# Antibody mutations at the surface of a cupin domain

The target is a cupin type-2 domain-containing protein from the Terrabacteria group. The site considered here consists mainly of helices and loops, and the binder is an antibody Fv. Nothing below rests on measured binding: every structure and every effect is a prediction.

Target sequence: MSSPDGGSMMPAVTLPTDRQWYGQDGRVAAVDSPLREAETHQLGATTMRFLVTHDMTEGRFGLFRWEMGPDSGGASPHFHRNIAETFIVLDGAVGLYDGQRWVTRGPGDVVYVPEGGIHGFRQEGEDPSTMLILFVPGPRREEYFLELVDVVTNDRTLSEEEWRELWARHDQYPAT

Starting heavy and light chains: VH: EVQLVESGGGLIQPGGSLRLSCVVSGFTSTIFYDSWIRQAPGKGLEWVSVIDRNGKISYADSVKGRFTISRDSSQNTLYLQMNSLRAEDTAVYYCARYEFGEMAWGQGTLVTVSS VL: DIQMTQSPSPLSASVGDRVTITCQASQDIGISLNWYQQKPGKAPKLLIHDISILQAGVPSRFSGSGSGTDFTFTISSLQPEDIATYYCQQDLSLPYTFGGGTKVEIK

Computed backbone of the complex, before any changes:
Amino acid sequence: MSSPDGGSMMPAVTLPTDRQWYGQDGRVAAVDSPLREAETHQLGATTMRFLVTHDMTEGRFGLFRWEMGPDSGGASPHFHRNIAETFIVLDGAVGLYDGQRWVTRGPGDVVYVPEGGIHGFRQEGEDPSTMLILFVPGPRREEYFLELVDVVTNDRTLSEEEWRELWARHDQYPAT
Amino acid sequence: EVQLVESGGGLIQPGGSLRLSCVVSGFTSTIFYDSWIRQAPGKGLEWVSVIDRNGKISYADSVKGRFTISRDSSQNTLYLQMNSLRAEDTAVYYCARYEFGEMAWGQGTLVTVSS
Amino acid sequence: DIQMTQSPSPLSASVGDRVTITCQASQDIGISLNWYQQKPGKAPKLLIHDISILQAGVPSRFSGSGSGTDFTFTISSLQPEDIATYYCQQDLSLPYTFGGGTKVEIK
Repeated sequence: MSSPDGGSMMPAVTLPTDRQWYGQDGRVAAVDSPLREAETHQLGATTMRFLVTHDMTEGRFGLFRWEMGPDSGGASPHFHRNIAETFIVLDGAVGLYDGQRWVTRGPGDVVYVPEGGIHGFRQEGEDPSTMLILFVPGPRREEYFLELVDVVTNDRTLSEEEWRELWARHDQYPAT
Repeated sequence: EVQLVESGGGLIQPGGSLRLSCVVSGFTSTIFYDSWIRQAPGKGLEWVSVIDRNGKISYADSVKGRFTISRDSSQNTLYLQMNSLRAEDTAVYYCARYEFGEMAWGQGTLVTVSS
Repeated sequence: DIQMTQSPSPLSASVGDRVTITCQASQDIGISLNWYQQKPGKAPKLLIHDISILQAGVPSRFSGSGSGTDFTFTISSLQPEDIATYYCQQDLSLPYTFGGGTKVEIK
């Protein structure tokens, strides 16, 4: 007769077992990231706030806040090989590219982009907008944002090849 | 191109102190991570210490409390103050700077801890 | 600490051979895996970061692949100048740990 104790196969979902907590009790482990203490950088007219970075999660995810206005740049259509990306609009209007068209999204809207998914974003309209960008997993994406800040701050003019090299260092590939 | 040159290595008795210096040139940014990595003779690489872009410092357990990493205010020179040296600290010490996906290493300086 | 185990060590091959070095992490490190080259008497040099992303100026015969705990470094056609020791390294969490190294020699 069959045995119910050892017969369960779990092929549909495989999770890394080294990520489970095996202790008998919970632990004091929360990481607090108050907004006013967040590492903050300007990229042109955009204010970027680094809420949860790679080192804070040991690479599990990254979470960034984007505050944009009418003079803010955006991200042209592109994709990542190793990162899923989720946009969460908190205020105002944000244009989001879904791989086929630009759509306008507002407060409470969410757009999830899996690895390989073509996406982009831009400010819509004259009123300021705010969104969160979640990366899963969380490589050191903050280094890409800081390299962009360095380019702008030093008024660097990069060739097409230099831009492609910069993007490739950060797992970013333009859609063509 | 970023270039790093270490100095300050030499022969020292156990319990002694040395200060390593690493002069950095050719950098284009103020946003970088600085590290010390060591390699005992005939052995592999061992991370020793890092100071990140925000000035946050971390050490390997084997050197914590004995070694201190620092940078001067110009950020052109990285230091490693090594106190209470032990025979197992004998190694070539490399400094390295990571800047926007690229990493540059110095040539290394030998520290020998022996009586 | 996250332990990194490399194989083979050492490795001997002929010019033109495909060379494969493997690296295994003691736990899932995601994509936080780098490859370094250290030529005799020289400092190490970063070749590949985040599993597969080549540093500027690194020849296309070098490549990396893998995920999670199992990673592979490949030289598609070994050249005389590729004599070196190759190290994997995780940078997911401190202490950042290196594999034991694989010394590649020409037959």

Numbering is sequential along each chain, not by an antibody convention. Binder residues are identified as heavy-chain or light-chain, and their contact partners belong to the target. The starting design has no reliably modelled position on the target.

## The binding loops of both chains

Predicted binding by the light-chain Tyr96Arg variant, altered in CDR-L3, trails that of the starting design. An aromatic ring gives way to a flexible positive side chain, but neither complex is defined well enough for contacts to explain the loss. Tyr96 stays.

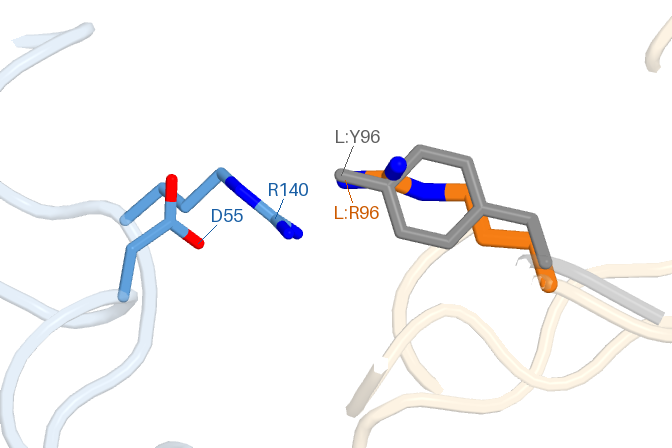
Light-chain Tyr96Arg with target Asp55 and Arg140, showing the old side chain in gray, the new one in orange and target residues in blue. Each close-up shows one of several predicted models, with close polar atoms joined by dashes; a bond that most other predictions lack is treated as absent in the text.

Following light-chain Gln27Leu in CDR-L1, the modelled complex is about equally stable. Replacing a polar amide with a hydrophobic group leaves the binder's placement unresolved, and the mutation is not kept.

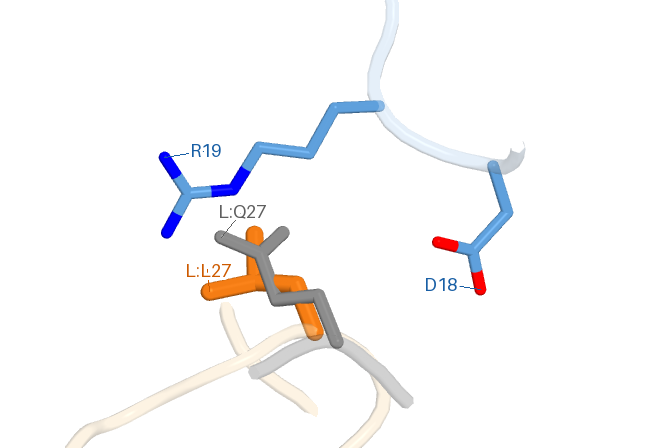
Light-chain Gln27Leu with target Asp18 and Arg19.

The predicted affinity conferred by heavy-chain Ser29Asp and Ile31Arg, both in CDR-H1, roughly equals that of the starting design. The pair adds opposite charges to the loop without establishing a dependable binding geometry. Neither is retained.

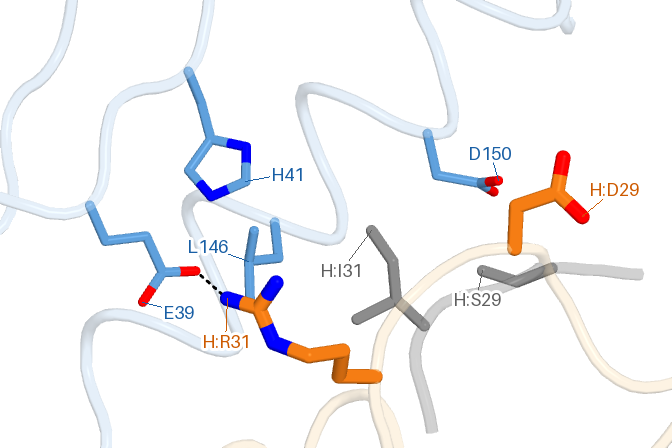
Heavy-chain Ser29Asp and Ile31Arg with target Glu39, His41, Leu146 and Asp150.

Binding by the variant combining heavy-chain Arg53Asp in CDR-H2 with light-chain Ser93Asp in CDR-L3 is predicted to fall short of the starting design's. Both mutations make the binder more negative, which may suit this acid-rich target poorly, though no trustworthy contacts confirm this. Both are discarded.

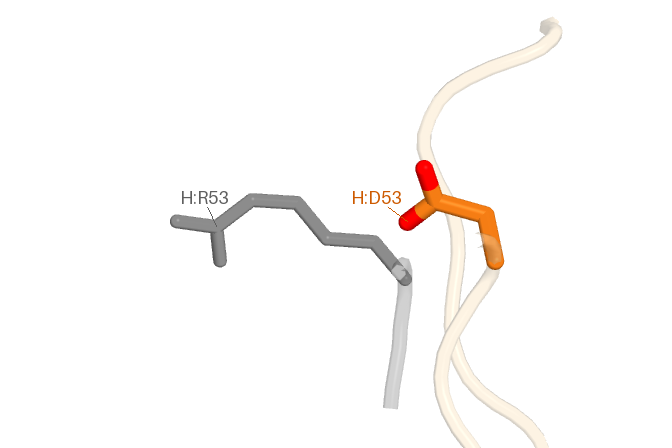
Heavy-chain Arg53Asp, with the old binder laid onto the new pose and no target residue close enough to draw.

Following heavy-chain Phe100Arg in CDR-H3, the complex is computed to be less stable. The placement remains uncertain, so the cause is unclear, but added positive charge is evidently not enough in itself. Phe100 stays.

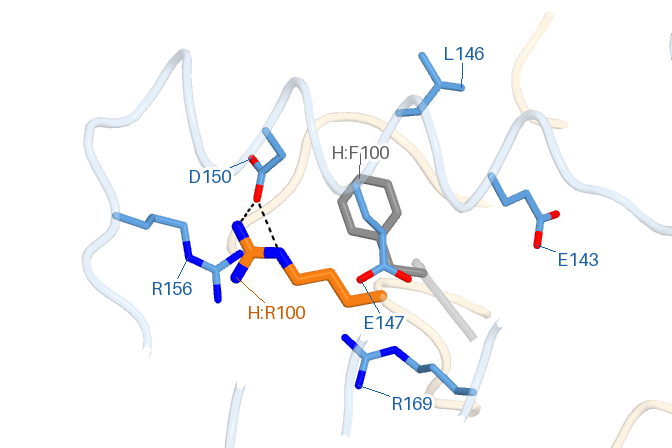
Heavy-chain Phe100Arg with target Glu143, Leu146, Glu147, Asp150, Arg156 and Arg169.

The expected affinity conferred by heavy-chain Arg53Tyr in CDR-H2 trails that of the starting design. Again there are no reliable contacts to compare. Both variants that remove this arginine fare worse, suggesting that its charge or reach is useful, and it is kept.

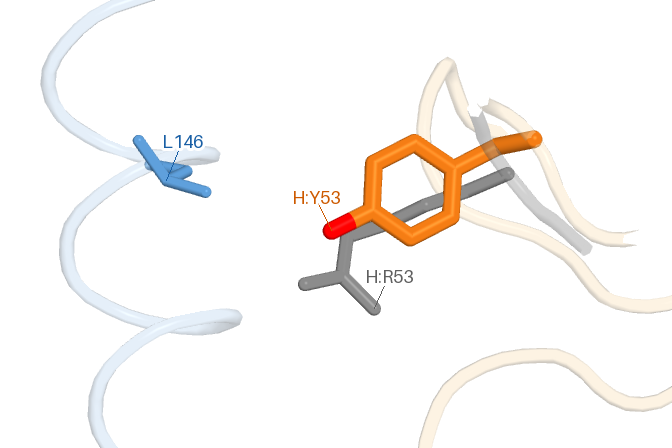
Heavy-chain Arg53Tyr with target Leu146, the old binder laid onto the new pose.

## The light-chain loops and target Glu58 to Arg60

Predicted binding by the variant carrying light-chain Leu92Arg and Tyr96Asn, both in CDR-L3, resembles that of the starting design. Contacts can now be assigned: Arg92 lies against Glu58 and hydrogen-bonds to its backbone, but also approaches the similarly charged Arg60. The smaller Asn96 makes no consistent contact. Repulsion and the missing ring may offset the new bond, and the pair is not adopted.

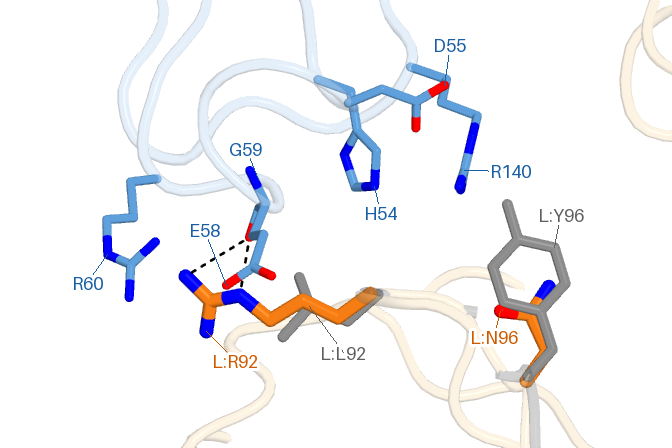
Light-chain Leu92Arg and Tyr96Asn with target His54, Asp55, Glu58, Gly59, Arg60 and Arg140.

Following light-chain Gly30Gln in CDR-L1 and Ser93Lys in CDR-L3, the modelled complex is more stable. Where the starting design has no settled interface, Gln30 hydrogen-bonds to the backbone of Gly59, while Lys93 rests against Glu58 and forms a salt bridge with it. Both side chains are long enough to reach this target loop, one offering an amide and the other a complementary charge. Their contributions cannot be separated, and the double variant becomes the best design so far.

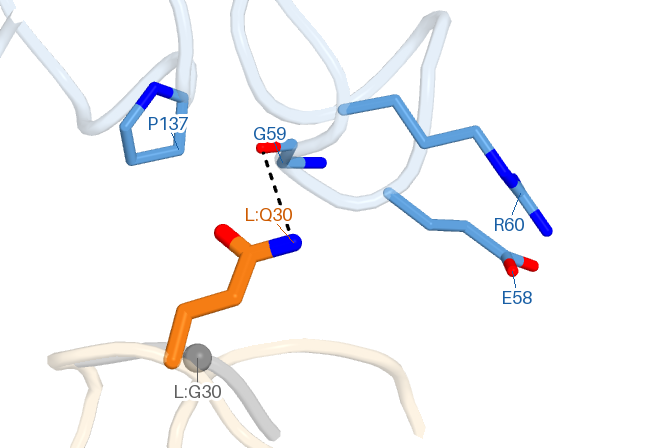
Light-chain Gly30Gln with target Glu58, Gly59, Arg60 and Pro137.

## CDR-H3 and the light-chain loops

The predicted affinity conferred by heavy-chain Phe100Pro in CDR-H3, with light-chain Gln27Tyr in CDR-L1 and Ile53Gly in CDR-L2, trails that of the best design so far. Beforehand, Phe100 covers Leu146, Glu147 and Asp150, Ile53 lies against Ala168 and Arg169, and Gln27 only grazes Pro16. Afterwards, the binder can no longer be placed reliably. Losing hydrophobic side chains from the target's helices is a plausible cause, as is altered loop shape from proline and glycine. No single mutation can be blamed, and all are dropped.

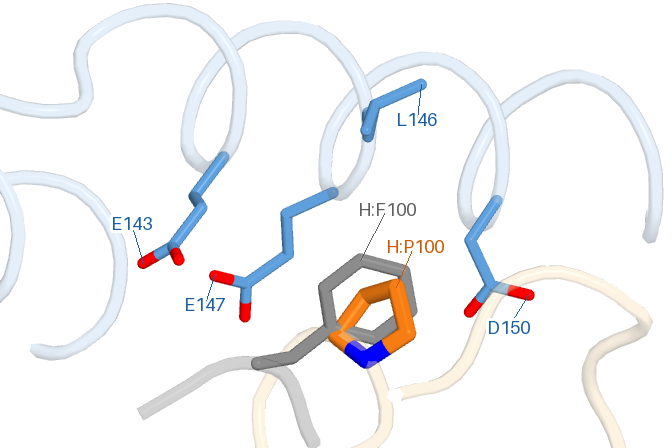
Heavy-chain Phe100Pro with target Glu143, Leu146, Glu147 and Asp150.

Binding by the light-chain Ile53Val variant is expected to resemble that of the best design so far. Valine is one carbon shorter and only brushes Ala168 and Arg169, against which isoleucine fits closely. A tight fit at this CDR-L2 position therefore seems dispensable, but trimming it gains nothing, and Ile53 remains.

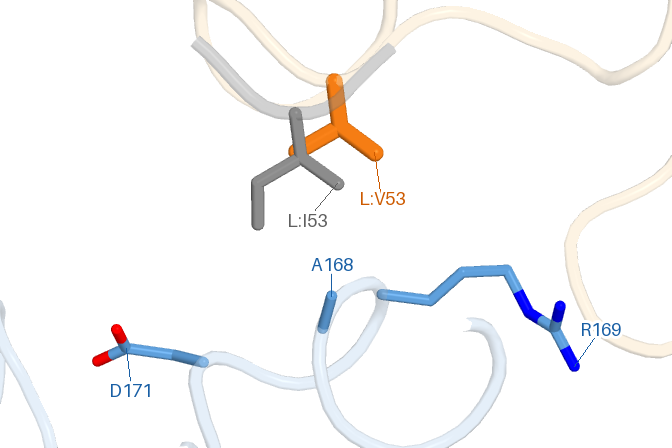
Light-chain Ile53Val with target Ala168, Arg169 and Asp171.

Following light-chain Leu92Thr in CDR-L3, the complex is predicted to be far more stable. Leucine leans on Glu58 and hydrogen-bonds through its own backbone to His54, whereas threonine hydrogen-bonds to the backbone of Glu58. Elsewhere, light-chain Gln30 settles against Gly59 and Arg60, heavy-chain Glu102 gains contact with Arg169, and light-chain Ile31 leaves Asn82.

These shifts suggest that a small polar residue lets the whole binder seat better. Arg92 bonds to the same backbone without benefit, but it is bulkier, faces Arg60 and is tested alongside another mutation in an earlier design. Thr92 is carried forward.

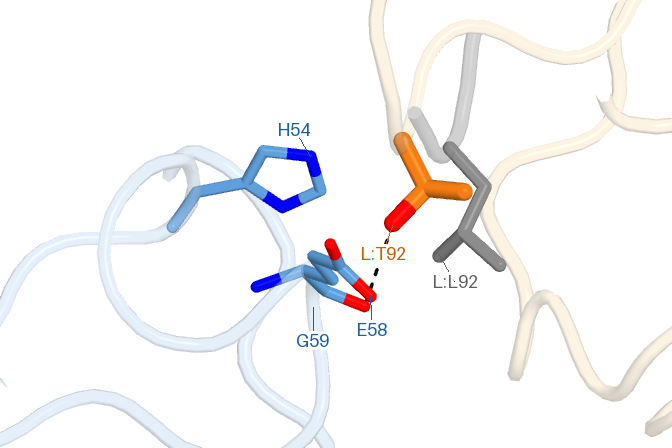
Light-chain Leu92Thr with target His54, Glu58 and Gly59.

The computed affinity conferred by light-chain Ser52Asp in CDR-L2 exceeds that of the best design so far. Serine hydrogen-bonds to Asn82, and aspartate preserves that interaction while adding a salt bridge to Arg81. The gain probably comes from matching a local positive charge without giving up the existing partner. Asp52 is retained.

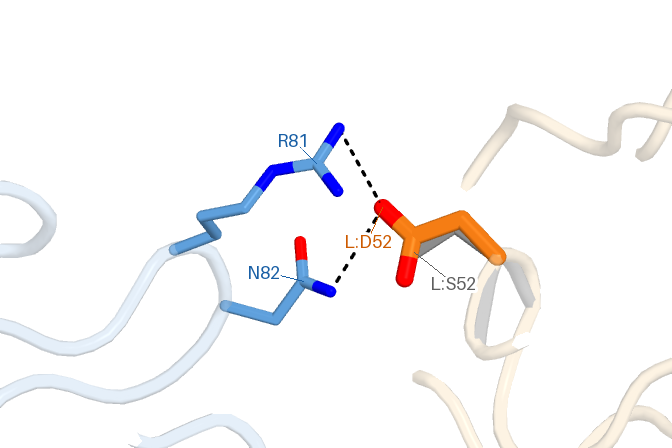
Light-chain Ser52Asp with target Arg81 and Asn82.

## The heavy-chain loops and the target helices

Predicted binding by the heavy-chain Gly101Tyr variant, altered in CDR-H3, resembles that of the best design so far. Glycine scarcely reaches Glu143, whereas tyrosine lies against Glu143 and His170 and hydrogen-bonds to the backbone of Arg140. However, heavy-chain Tyr98 loses its hydrogen bond to Glu143, which may cancel the benefit. This variant is not adopted.

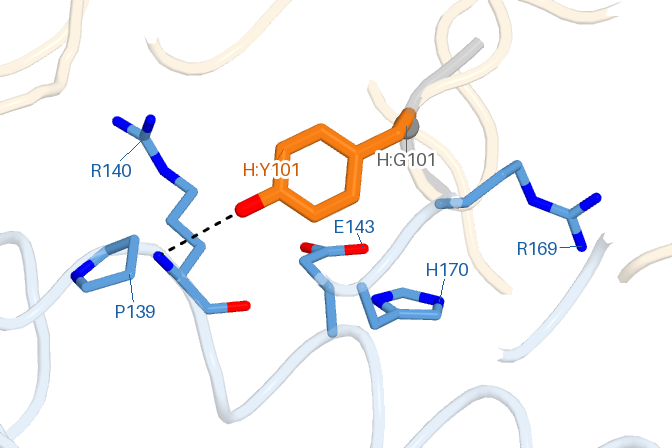
Heavy-chain Gly101Tyr with target Pro139, Arg140, Glu143, Arg169 and His170.

Following heavy-chain Asn54Lys in CDR-H2, together with Gly101Tyr and Glu102Arg in CDR-H3, the modelled complex is more stable. Lys54 forms a salt bridge with Glu39, which asparagine hardly reaches. Tyr101 makes the same contacts as it does alone, again at the expense of the Tyr98 hydrogen bond. Arg102 trades glutamate's salt bridge to Arg169 for one to Glu147, while still lying against Arg169 despite their like charges.

Because Tyr101 alone changes little, the gain likely involves one or both new positive charges meeting target glutamates. Their shares, and any cooperation with the tyrosine, are unresolved. All three mutations are carried forward.

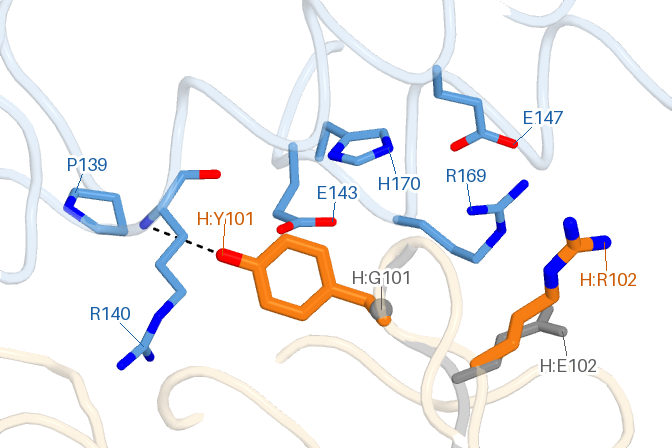
Heavy-chain Gly101Tyr and Glu102Arg with target Pro139, Arg140, Glu143, Glu147, Arg169 and His170.

The expected affinity conferred by heavy-chain Ile31Val in CDR-H1 about equals that of the best design so far. The shorter side chain keeps only marginal contact with Leu146, which isoleucine meets closely, and heavy-chain Tyr101 loses contact with Glu143. These contacts appear to contribute little, and Ile31 stays.

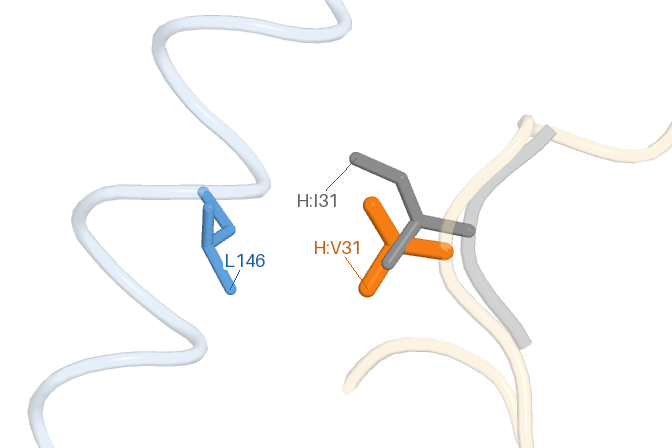
Heavy-chain Ile31Val with target Leu146.

Binding by the variant with heavy-chain Thr30Asp in CDR-H1, plus Tyr101Asp and Arg102Trp in CDR-H3, is predicted to fall far behind that of the best design so far. Before mutation, Thr30 skims Asp150, Tyr101 engages Arg140, Glu143 and His170, and Arg102 pairs with Glu147. The variant has no dependable placement. Adding negative charges near acidic residues while removing a positive one probably creates repulsion, and tryptophan cannot replace the salt bridge. The individual effects are unknown, and none of the mutations is kept.

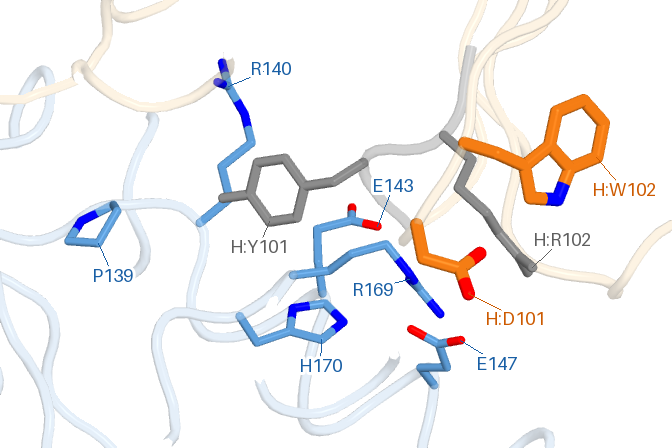
Heavy-chain Tyr101Asp and Arg102Trp with target Pro139, Arg140, Glu143, Glu147, Arg169 and His170, the variant laid onto the earlier design's pose.

## CDR-L2 and target Asn82

Following light-chain Ile51Val in CDR-L2, the computed complex is about equally stable. Isoleucine rests against Asn82, while the shorter valine has no persistent target contact. This meeting of a hydrophobic and a polar side chain seems to add little. Ile51 remains.

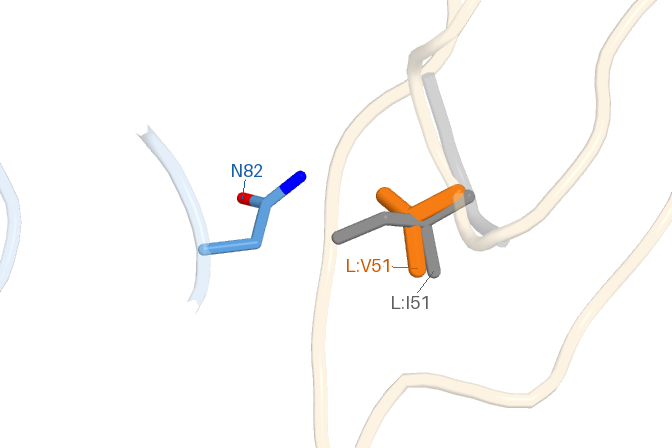
Light-chain Ile51Val with target Asn82.

## The assembled interface

The best design overall carries light-chain Gly30Gln, Ser52Asp, Leu92Thr and Ser93Lys with heavy-chain Asn54Lys, Gly101Tyr and Glu102Arg. It is predicted to bind far better than the starting design, and its interface is modelled with confidence.

Final heavy and light chains: VH: EVQLVESGGGLIQPGGSLRLSCVVSGFTSTIFYDSWIRQAPGKGLEWVSVIDRKGKISYADSVKGRFTISRDSSQNTLYLQMNSLRAEDTAVYYCARYEFYRMAWGQGTLVTVSS VL: DIQMTQSPSPLSASVGDRVTITCQASQDIQISLNWYQQKPGKAPKLLIHDIDILQAGVPSRFSGSGSGTDFTFTISSLQPEDIATYYCQQDTKLPYTFGGGTKVEIK

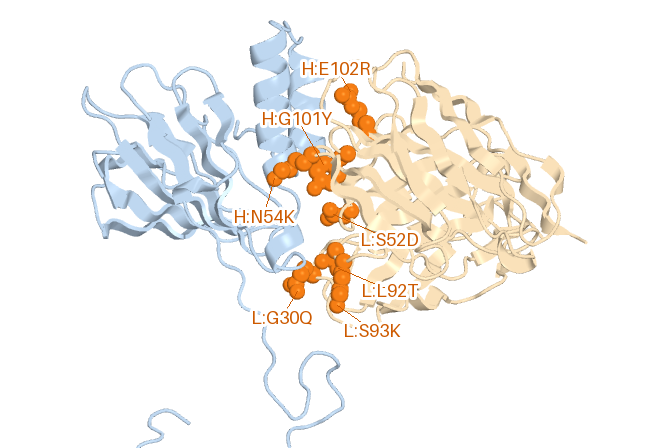
The whole final complex, with the target in pale blue, the binder in pale orange and side chains that differ from the start as orange spheres.

On the light-chain side, the predictions favor polar residues matched to the target's loops. Around Glu58 to Arg60, these are a small hydrogen-bonding Thr92, which gives the clearest single gain, and the pairing of Gln30 with a positive Lys93. The target's arginines suit acidic partners, with Asp52 meeting Arg81 and Asp91 meeting Arg140, to which Tyr96 also hydrogen-bonds.

On the heavy-chain side, they favor positive and aromatic residues. Arg53 and Lys54 pair with Glu39, Arg102 pairs with Glu147, and Tyr33 hydrogen-bonds to Glu143. Phe100 covers the helix around Leu146, and Tyr101 fits against Glu143 and His170, although it brings no gain alone. Heavy-chain position 31 and light-chain positions 51 and 53 each accept isoleucine or valine.

The predictions argue against replacing heavy-chain Arg53 or Phe100, putting arginine at light-chain position 96, or making the heavy-chain loops more acidic, though some of this evidence comes from combined mutations or uncertain structures. Charge is favored where it meets a specific opposite charge on the target.